Mutations in a minibinder against a Bacillus heme-degrading monooxygenase

A lysine flanked by alanine and proline marked the target site on the Bacillus heme-degrading monooxygenase, in a loop joining a helical face to a strand. None of the binders described here was made or assayed, and all structures and binding effects were computed.

Target sequence: MIIVNNQVRVEKGSADHLVKRFNKQGQVEFMEGFLGMEVWVTQQTTDYDEVTIHTRWNRKEDFVNWTKSQAFGDAHAHGKAKPEGLLKNKITYYEVQVTRPALQKKKA

Starting binder sequence: GSEEEVAALARRSFEENEVDFALVSRMSEEDRRLYLNIKLYLSIRRRIRELEGVGEAEAAARARRIVESIRSLSPEDLEELLFAFLLFSQ

Backbone model:
């Protein structure tokens, strides 16, 4: 399992605009090999806001196929992709080595 | 010169998977275009290499043709394209 984190730094007070973009179901939920996404807001920042778009994929190829469909097929349609107050982003890839899922206790 | 400095920034941006959009927005239009073209070229080339398993020369040739096809876009549109390439849209 591969994790892709896109850490986005925006001007202080601007995180809500970016977060709102992900409150709705998109097309990514139907992509092959997509395992889920979360949007994180970094706490305890002072001079900026920071939002992380976290996605999980079966294989790196599944993520790469998704980004190809977005970048090459819809390039001109994405004039609204950039969030207001965008300062910086950084993309980091992780290979998941261990997963420990939560379990429910049985009733005694 | 300044072109060499801009190219170095774009290459470091590609190597670190990091874009400083605030810095790019303060560049001249000519420097922004150079930065964005290099960053897009390298990113697209890597993607073609990864997806299609082609050799470096073929990936480079394809990436160059794609970047040439978008040369006329404004710096703002090139930035939108770069961010969309790095992020999926709603």
């Amino acid at each position: 399992m591969i994790i892709v984190n896109n850490q986005v730094r925006v001007e202080k007070g601007s995180a809500d605009h970016l977060v709102k973009r992900f409150n709705k179901q998109g097309q990514v939920e139907f992509m092959e090999g997509f395992l889920g996404m979360e949007v994180w807001v970094t706490q305890q920042t002072t001079d900026y806001d920071e939002v992380t778009i976290h996605t999980r994929w079966n294989r790196k190829e599944d993520f790469v196929n998704w980004t190809k469909s977005q970048a090459f097929g819809d390039a001109h349609a994405h004039g609204k992709a950039k969030p207001e107050g965008l300062l910086k982003n950084k993309i980091t890839y992780y290979e998941v080595q261990v997963t420990r899922p939560a379990l429910q206790k049985k009733k005694a | 010169g300044s072109e060499e400095e801009v190219a170095a920034l774009a290459r470091r941006s590609f190597e670190e998977n990091e874009v400083d959009f605030a810095l790019v927005s303060r560049m001249s239009e000519e420097d922004r275009r150079l930065y964005l073209n290099i960053k897009l070229y390298l990113s697209i080339r890597r993607r073609i290499r990864e997806l299609e398993g082609v050799g470096e020369a073929e990936a480079a040739a394809r990436a160059r043709r794609i970047v040439e096809s978008i040369r006329s876009l404004s710096p703002e549109d090139l930035e939108e394209l770069l961010f969309a390439f790095l992020l999926f849209s709603q």

In the 90-residue binder, residues 16 to 22 formed backbone hydrogen bonds along target L87 to I91. Binder helix 3 met the helical face, and helix 5 lay against the loop lysine, target K82. Each mutant was made from the baseline, the best design up to that point. Residues below belong to the binder unless assigned to the target.

Mutant A22S/L73R/F83Y altered A22, which touched target L87; L73, a loop residue without steady contact; and F83 in helix 5, which lay against target V8, A81, K82, P83 and L86. According to the model, binding was likely about unchanged, and the baseline stayed. Y83 kept only target K82 and P83, and E80 lost its loop contacts. Why these losses cost so little was unclear.

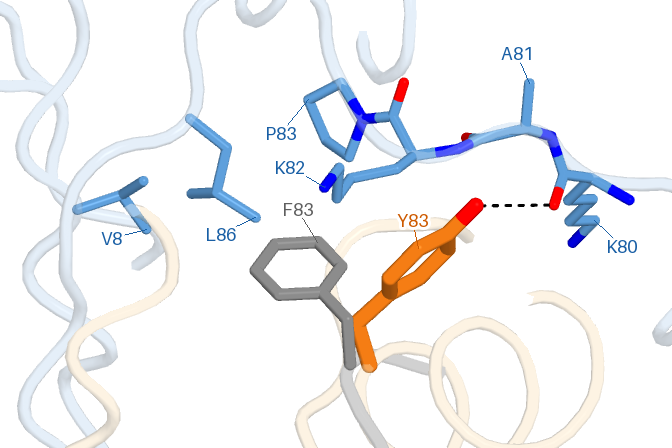
F83Y near target V8, K82, P83 and L86, with the old side chain gray, the new one orange and target residues blue. Only one of the repeated predictions is pictured each time, with dashes for its possible hydrogen bonds; the discussion ignores those that don't recur across predictions.

Mutant F83W/L86M changed the same phenylalanine and nearby L86, which touched target I91. With both applied, predicted binding was enhanced, and this became the baseline. The pose shifted, and W83 reached target N89 and hydrogen-bonded to the backbone of target K80 and A81, while M86 kept target I91. The larger indole ring may have filled the site better, though neither mutation was isolated.

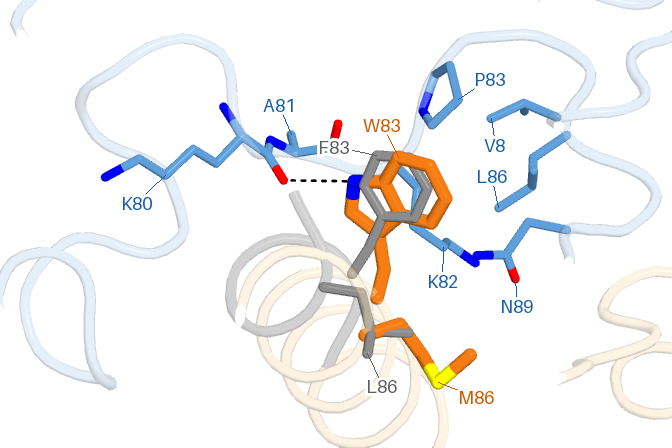
F83W/L86M with target V8, K80 to P83, L86 and N89.

Mutant E18D/A22V changed strand residue E18, which lay against target K88 and K90 and salt-bridged the former, and A22 beside target L87. The computed change in binding was a decrease. D18 touched only target K90, while V22 kept the alanine's contacts. Aspartate may have been too short to reach target K88.

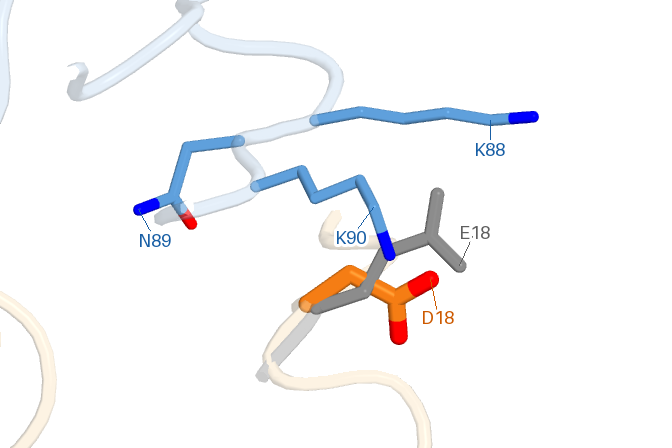
E18D with target K88, N89 and K90.

Mutant E18P/F88L replaced that bridging glutamate and helix 5 residue F88, then resting on target Q70 and K80. It plausibly bound far worse, by prediction, and could not be placed reliably. Proline lacks both the charge and a backbone amide hydrogen, so it may have disrupted the strand; the leucine's share was unknown.

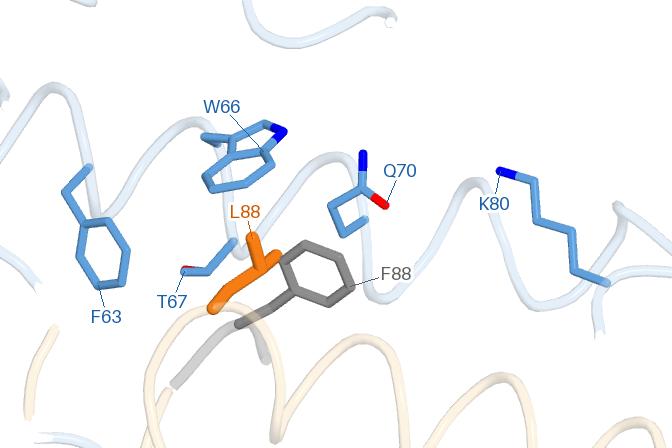
F88L with target T67, Q70 and K80.

Mutant S25R/E80D/L87M changed S25, which had no steady partner; E80, hydrogen-bonded to the backbone of target K82; and L87, which grazed target N6 and K80. The model suggested a binder about as potent as the baseline, which was retained. R25 bonded to the backbone of target L86, and M87 met target F22 and I53. D80 gained a salt bridge to target K82 as E79 lost one, so the changes may have cancelled.

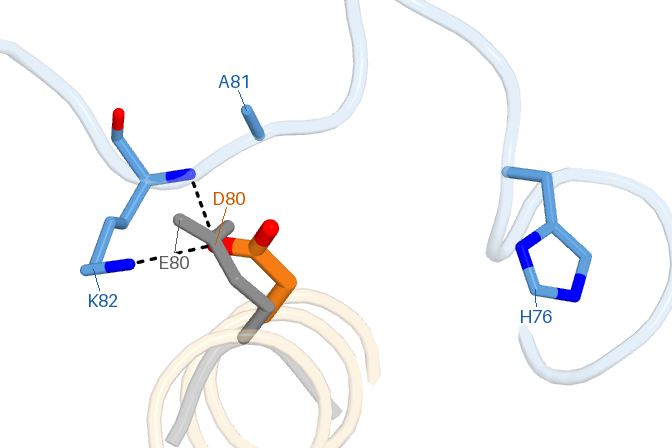
E80D with target H76, A81 and K82.

Mutant E16R/E80I/F85Y altered E16, whose backbone bonded to target K90; E80, beside target K82; and F85, in slight contact with target F72. According to the model, it likely diminished binding. In a shifted pose, R16 kept the backbone bond, Y85 met target A71, and I80 only brushed target K80. Isoleucine's inability to hydrogen-bond to the loop may have contributed.

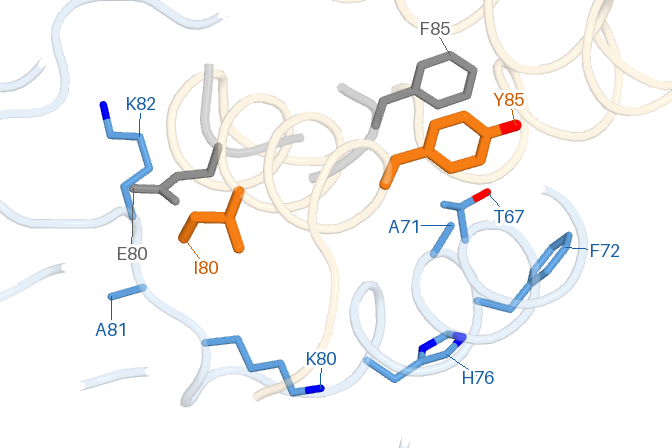
E80I/F85Y with target A71, F72, K80 and K82.

Mutant D20V/L51R changed strand residue D20, at the fringe of target L87 and K88, and L51 in helix 3, which rested on target V64 and K68. With these applied, expected binding was greatly reduced, and no dependable pose emerged. Removing an acid and adding a base, each near a target lysine, may have been electrostatically unfavorable.

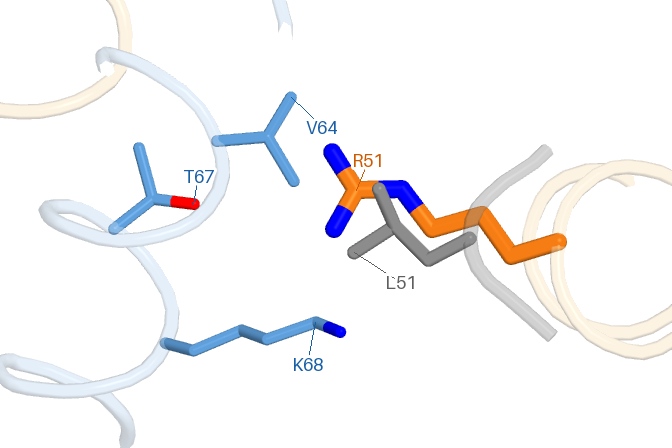
L51R laid onto the baseline pose, with target V64, T67 and K68.

Mutant E16R/E79P replaced E16, backbone-bonded to target K90, and E79, salt-bridged to target K82. The computed change was a large decrease in binding. R16 kept its bond, but the pose shifted, P79 had no steady partner, and A22 left target L87. Because the E79 bridge had been lost earlier without penalty, proline may have acted by distorting helix 5.

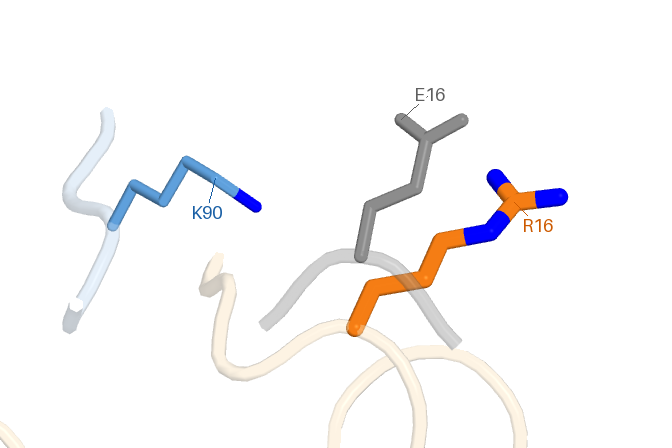
E16R with target K90.

Mutant L81E/A84G altered two helix 5 residues: L81, without steady contact, and A84, which touched target A75. The modelled binder plausibly bound worse. E81 reached target F72 in a shifted pose, G84 only grazed target K80, and F88 lost target Q70 and K80. Glycine may have loosened the helix, and a carboxylate is a poor match for a nonpolar ring.

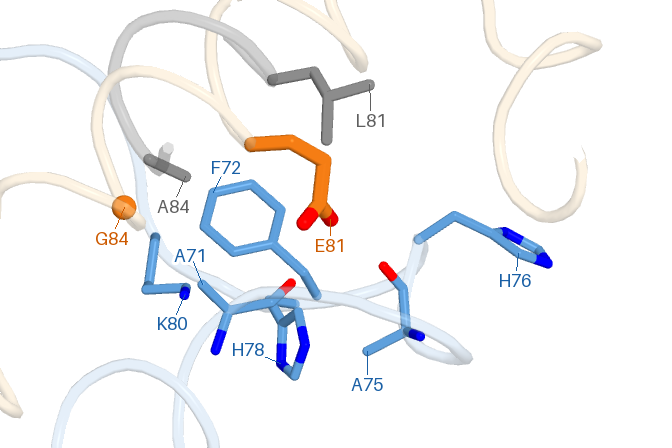
L81E/A84G with target F72, A75 and K80.

Mutant E16D/N17Q/E18L changed consecutive residues running along target K88, K90 and I91. It was predicted to be far less potent at binding than the baseline. The backbone bonds survived and Q17 reached target Y93, but L18 could not salt-bridge target K88, which paired with D20 instead. That substitute may have been inadequate, although the contacts did not explain so large a loss.

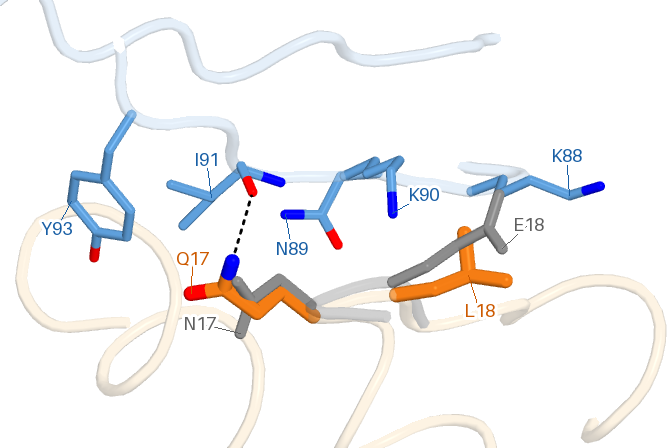
N17Q/E18L with target K88, K90, I91 and Y93.

Mutant D20Y/E79H/L81F replaced D20 near target K88, E79 in its bridge to target K82, and the unengaged L81. According to the model, binding was likely much diminished. No trustworthy pose was obtained, but losing two acids opposite a lysine-rich surface was a possible cause.

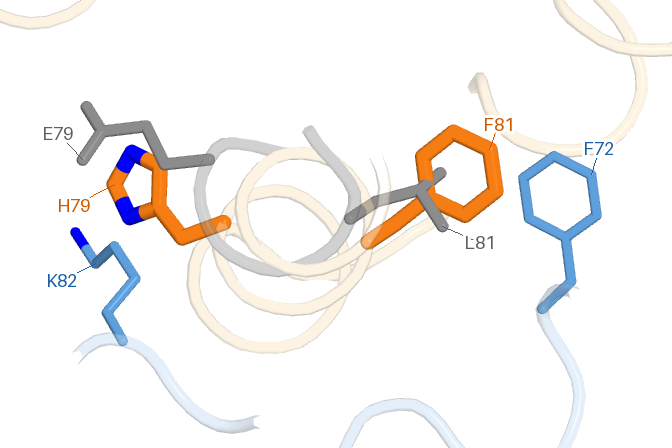
E79H/L81F laid onto the baseline pose, with target F72 and K82.

Mutant F21Y/S25R/S89G changed F21 in helix 2, which lay against target K82 and L86; the unengaged S25; and S89, which skimmed target T67. With these applied, predicted binding was enhanced, and all three joined the baseline. Y21 rested on target L86 and L87, R25 bonded to the backbone of target L86 despite the like charge of target K82 nearby, and E80 salt-bridged that lysine. The added polar contacts may have helped, although S25R had also occurred in a neutral mutant.

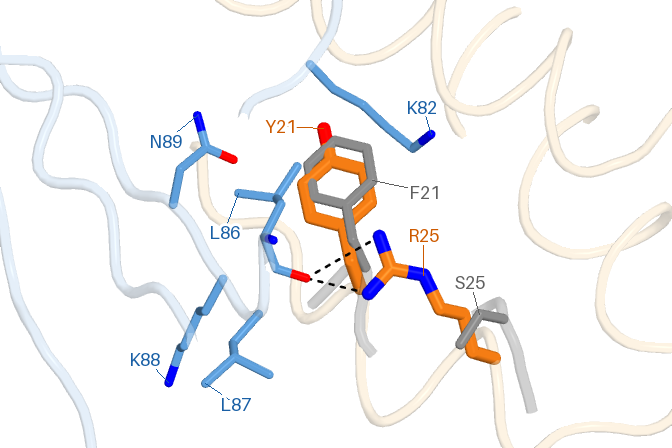
F21Y/S25R with target K82 and L86 to N89.

Mutant Y21R/M86Y replaced the tyrosine on target L86 and L87 and the methionine on target I91. It plausibly bound far worse in the model, which found no reliable placement. Arginine may have suited the leucines and neighboring lysines poorly, or tyrosine may have been too bulky at position 86.

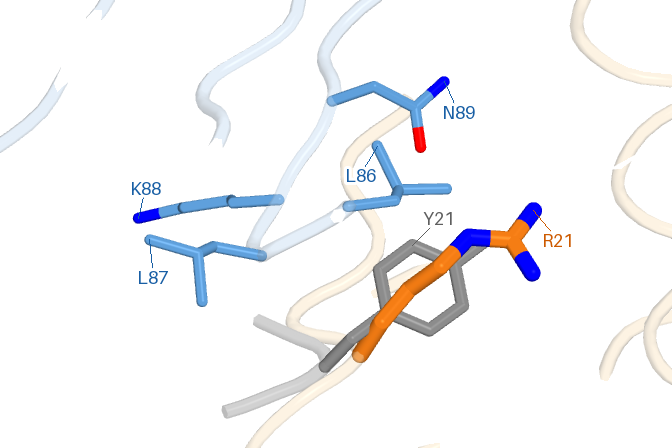
Y21R with target L86 to N89.

Mutant Y35F/L51Q/E76D altered Y35, without steady contact; L51, on target K68; and E76, marginally touching target K82. Its predicted potency was about that of the baseline, so it was not adopted. Q51 touched target V64 and K68 and hydrogen-bonded to target T67, and Y21 gained target K88 and N89. Loss of the E80 salt bridge may have offset these additions.

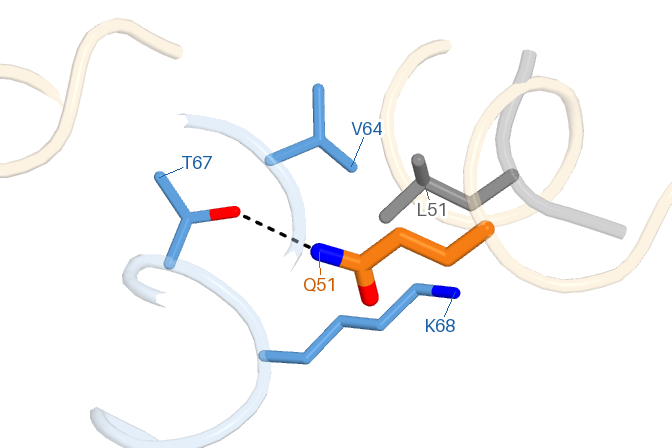
L51Q with target V64, T67 and K68.

Mutant E80L/W83Q replaced E80, bonded to target K82, and W83, nestled among target V8, K82, P83, L86 and N89. Computed binding showed a large decrease. L80 still touched target K82 but made no polar bonds, and Q83 kept only target L86. Losing the ring and the acid together probably weakened the hold on the loop.

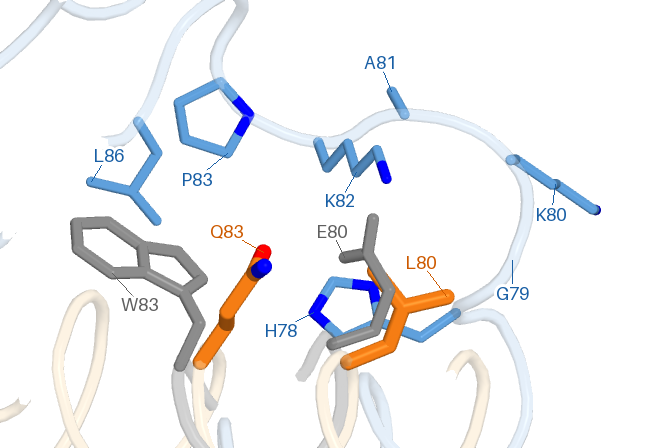
E80L/W83Q with target A81, K82, P83 and L86.

Mutant E18D/Y21E changed E18, bridged to target K88, and Y21, on target L86 and L87. According to the model, binding likely fell sharply, and the pose was undetermined. Added negative charge evidently did not suffice near the target lysines; side-chain reach and aromatic packing may have mattered more.

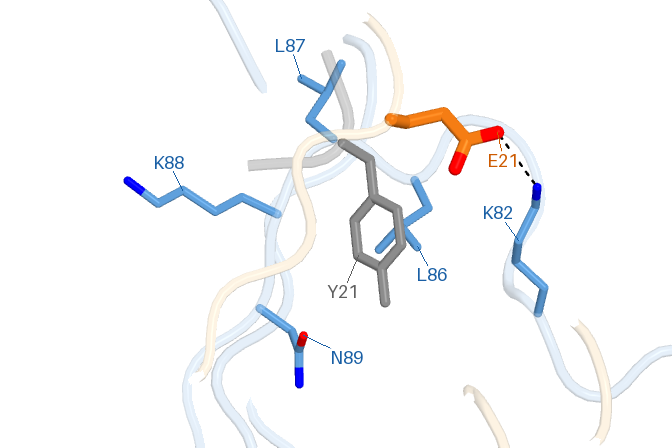
Y21E with target K82 and L86 to N89.

Mutant E18K/Y21Q altered the same salt-bridging and leucine-facing residues. With these applied, expected binding was greatly reduced, again without a credible pose. K18 may have been repelled by target K88 and K90, while glutamine offered no ring to cover the leucines.

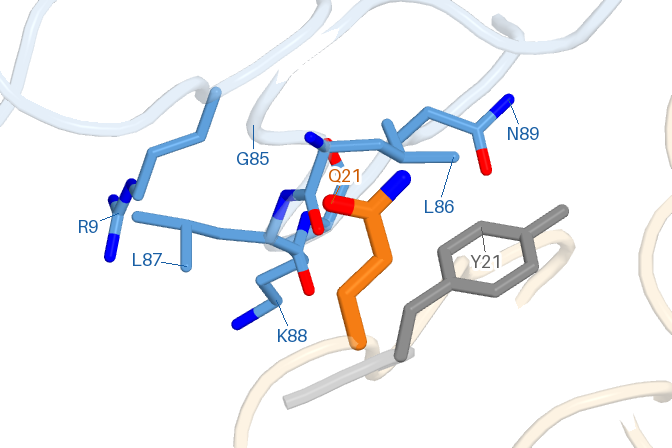
Y21Q laid onto the baseline pose, with target L86 to N89.

Mutant E76D/F88T changed E76, at the edge of target K82, and F88, which lay on target T67 and Q70. The model suggested a more potent binder, and it became the baseline. D76 remained peripheral, T88 touched target T67 and F72, and Y21 gained contact with target K88 and N89, hydrogen-bonding to the latter. Threonine may have fitted the helical face better, since E76D had appeared in a neutral mutant, but neither mutation was tested alone.

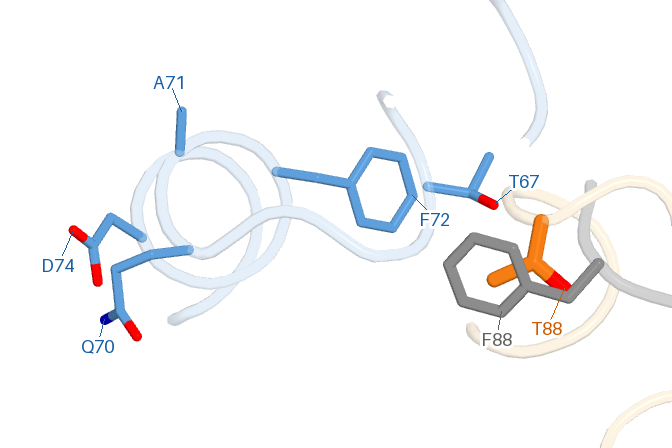
F88T with target T67, Q70 and F72.

The best design overall carried F21Y/S25R/E76D/W83 in place of F83, together with L86M/F88T/S89G. It was predicted to bind far better than the starting binder, with a confidently modelled interface.

Final binder sequence: GSEEEVAALARRSFEENEVDYALVRRMSEEDRRLYLNIKLYLSIRRRIRELEGVGEAEAAARARRIVESIRSLSPDDLEELLWAFMLTGQ

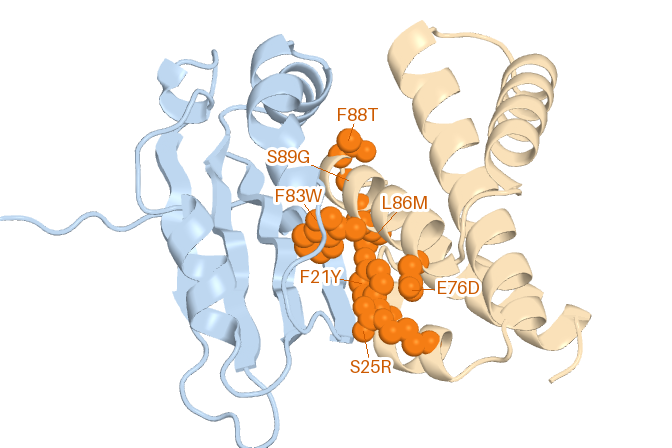
The final complex, with the target pale blue, the binder pale orange and side chains that differ from the start as orange spheres.

The predictions favored a binder that paired its backbone with target L87 to I91, with glutamate at position 18 reaching target K88 and an aromatic ring at 21 covering target L86. In helix 5 they favored tryptophan at 83 against target V8 and the loop, acids at 79 and 80 beside target K82, and methionine or leucine at 86 on target I91. On the helical face, the preferred design held target T67 with R47, placed threonine at 88 beside target F72, and tolerated leucine or glutamine at 51. Because mutations came in groups, these individual preferences remained inferences. The predictions disfavored mutants that shortened or removed the acid at 18, removed the acids at 20, 79 or 80, lost the rings at 21 or 83, put proline in the strand, or put proline or glycine within helix 5.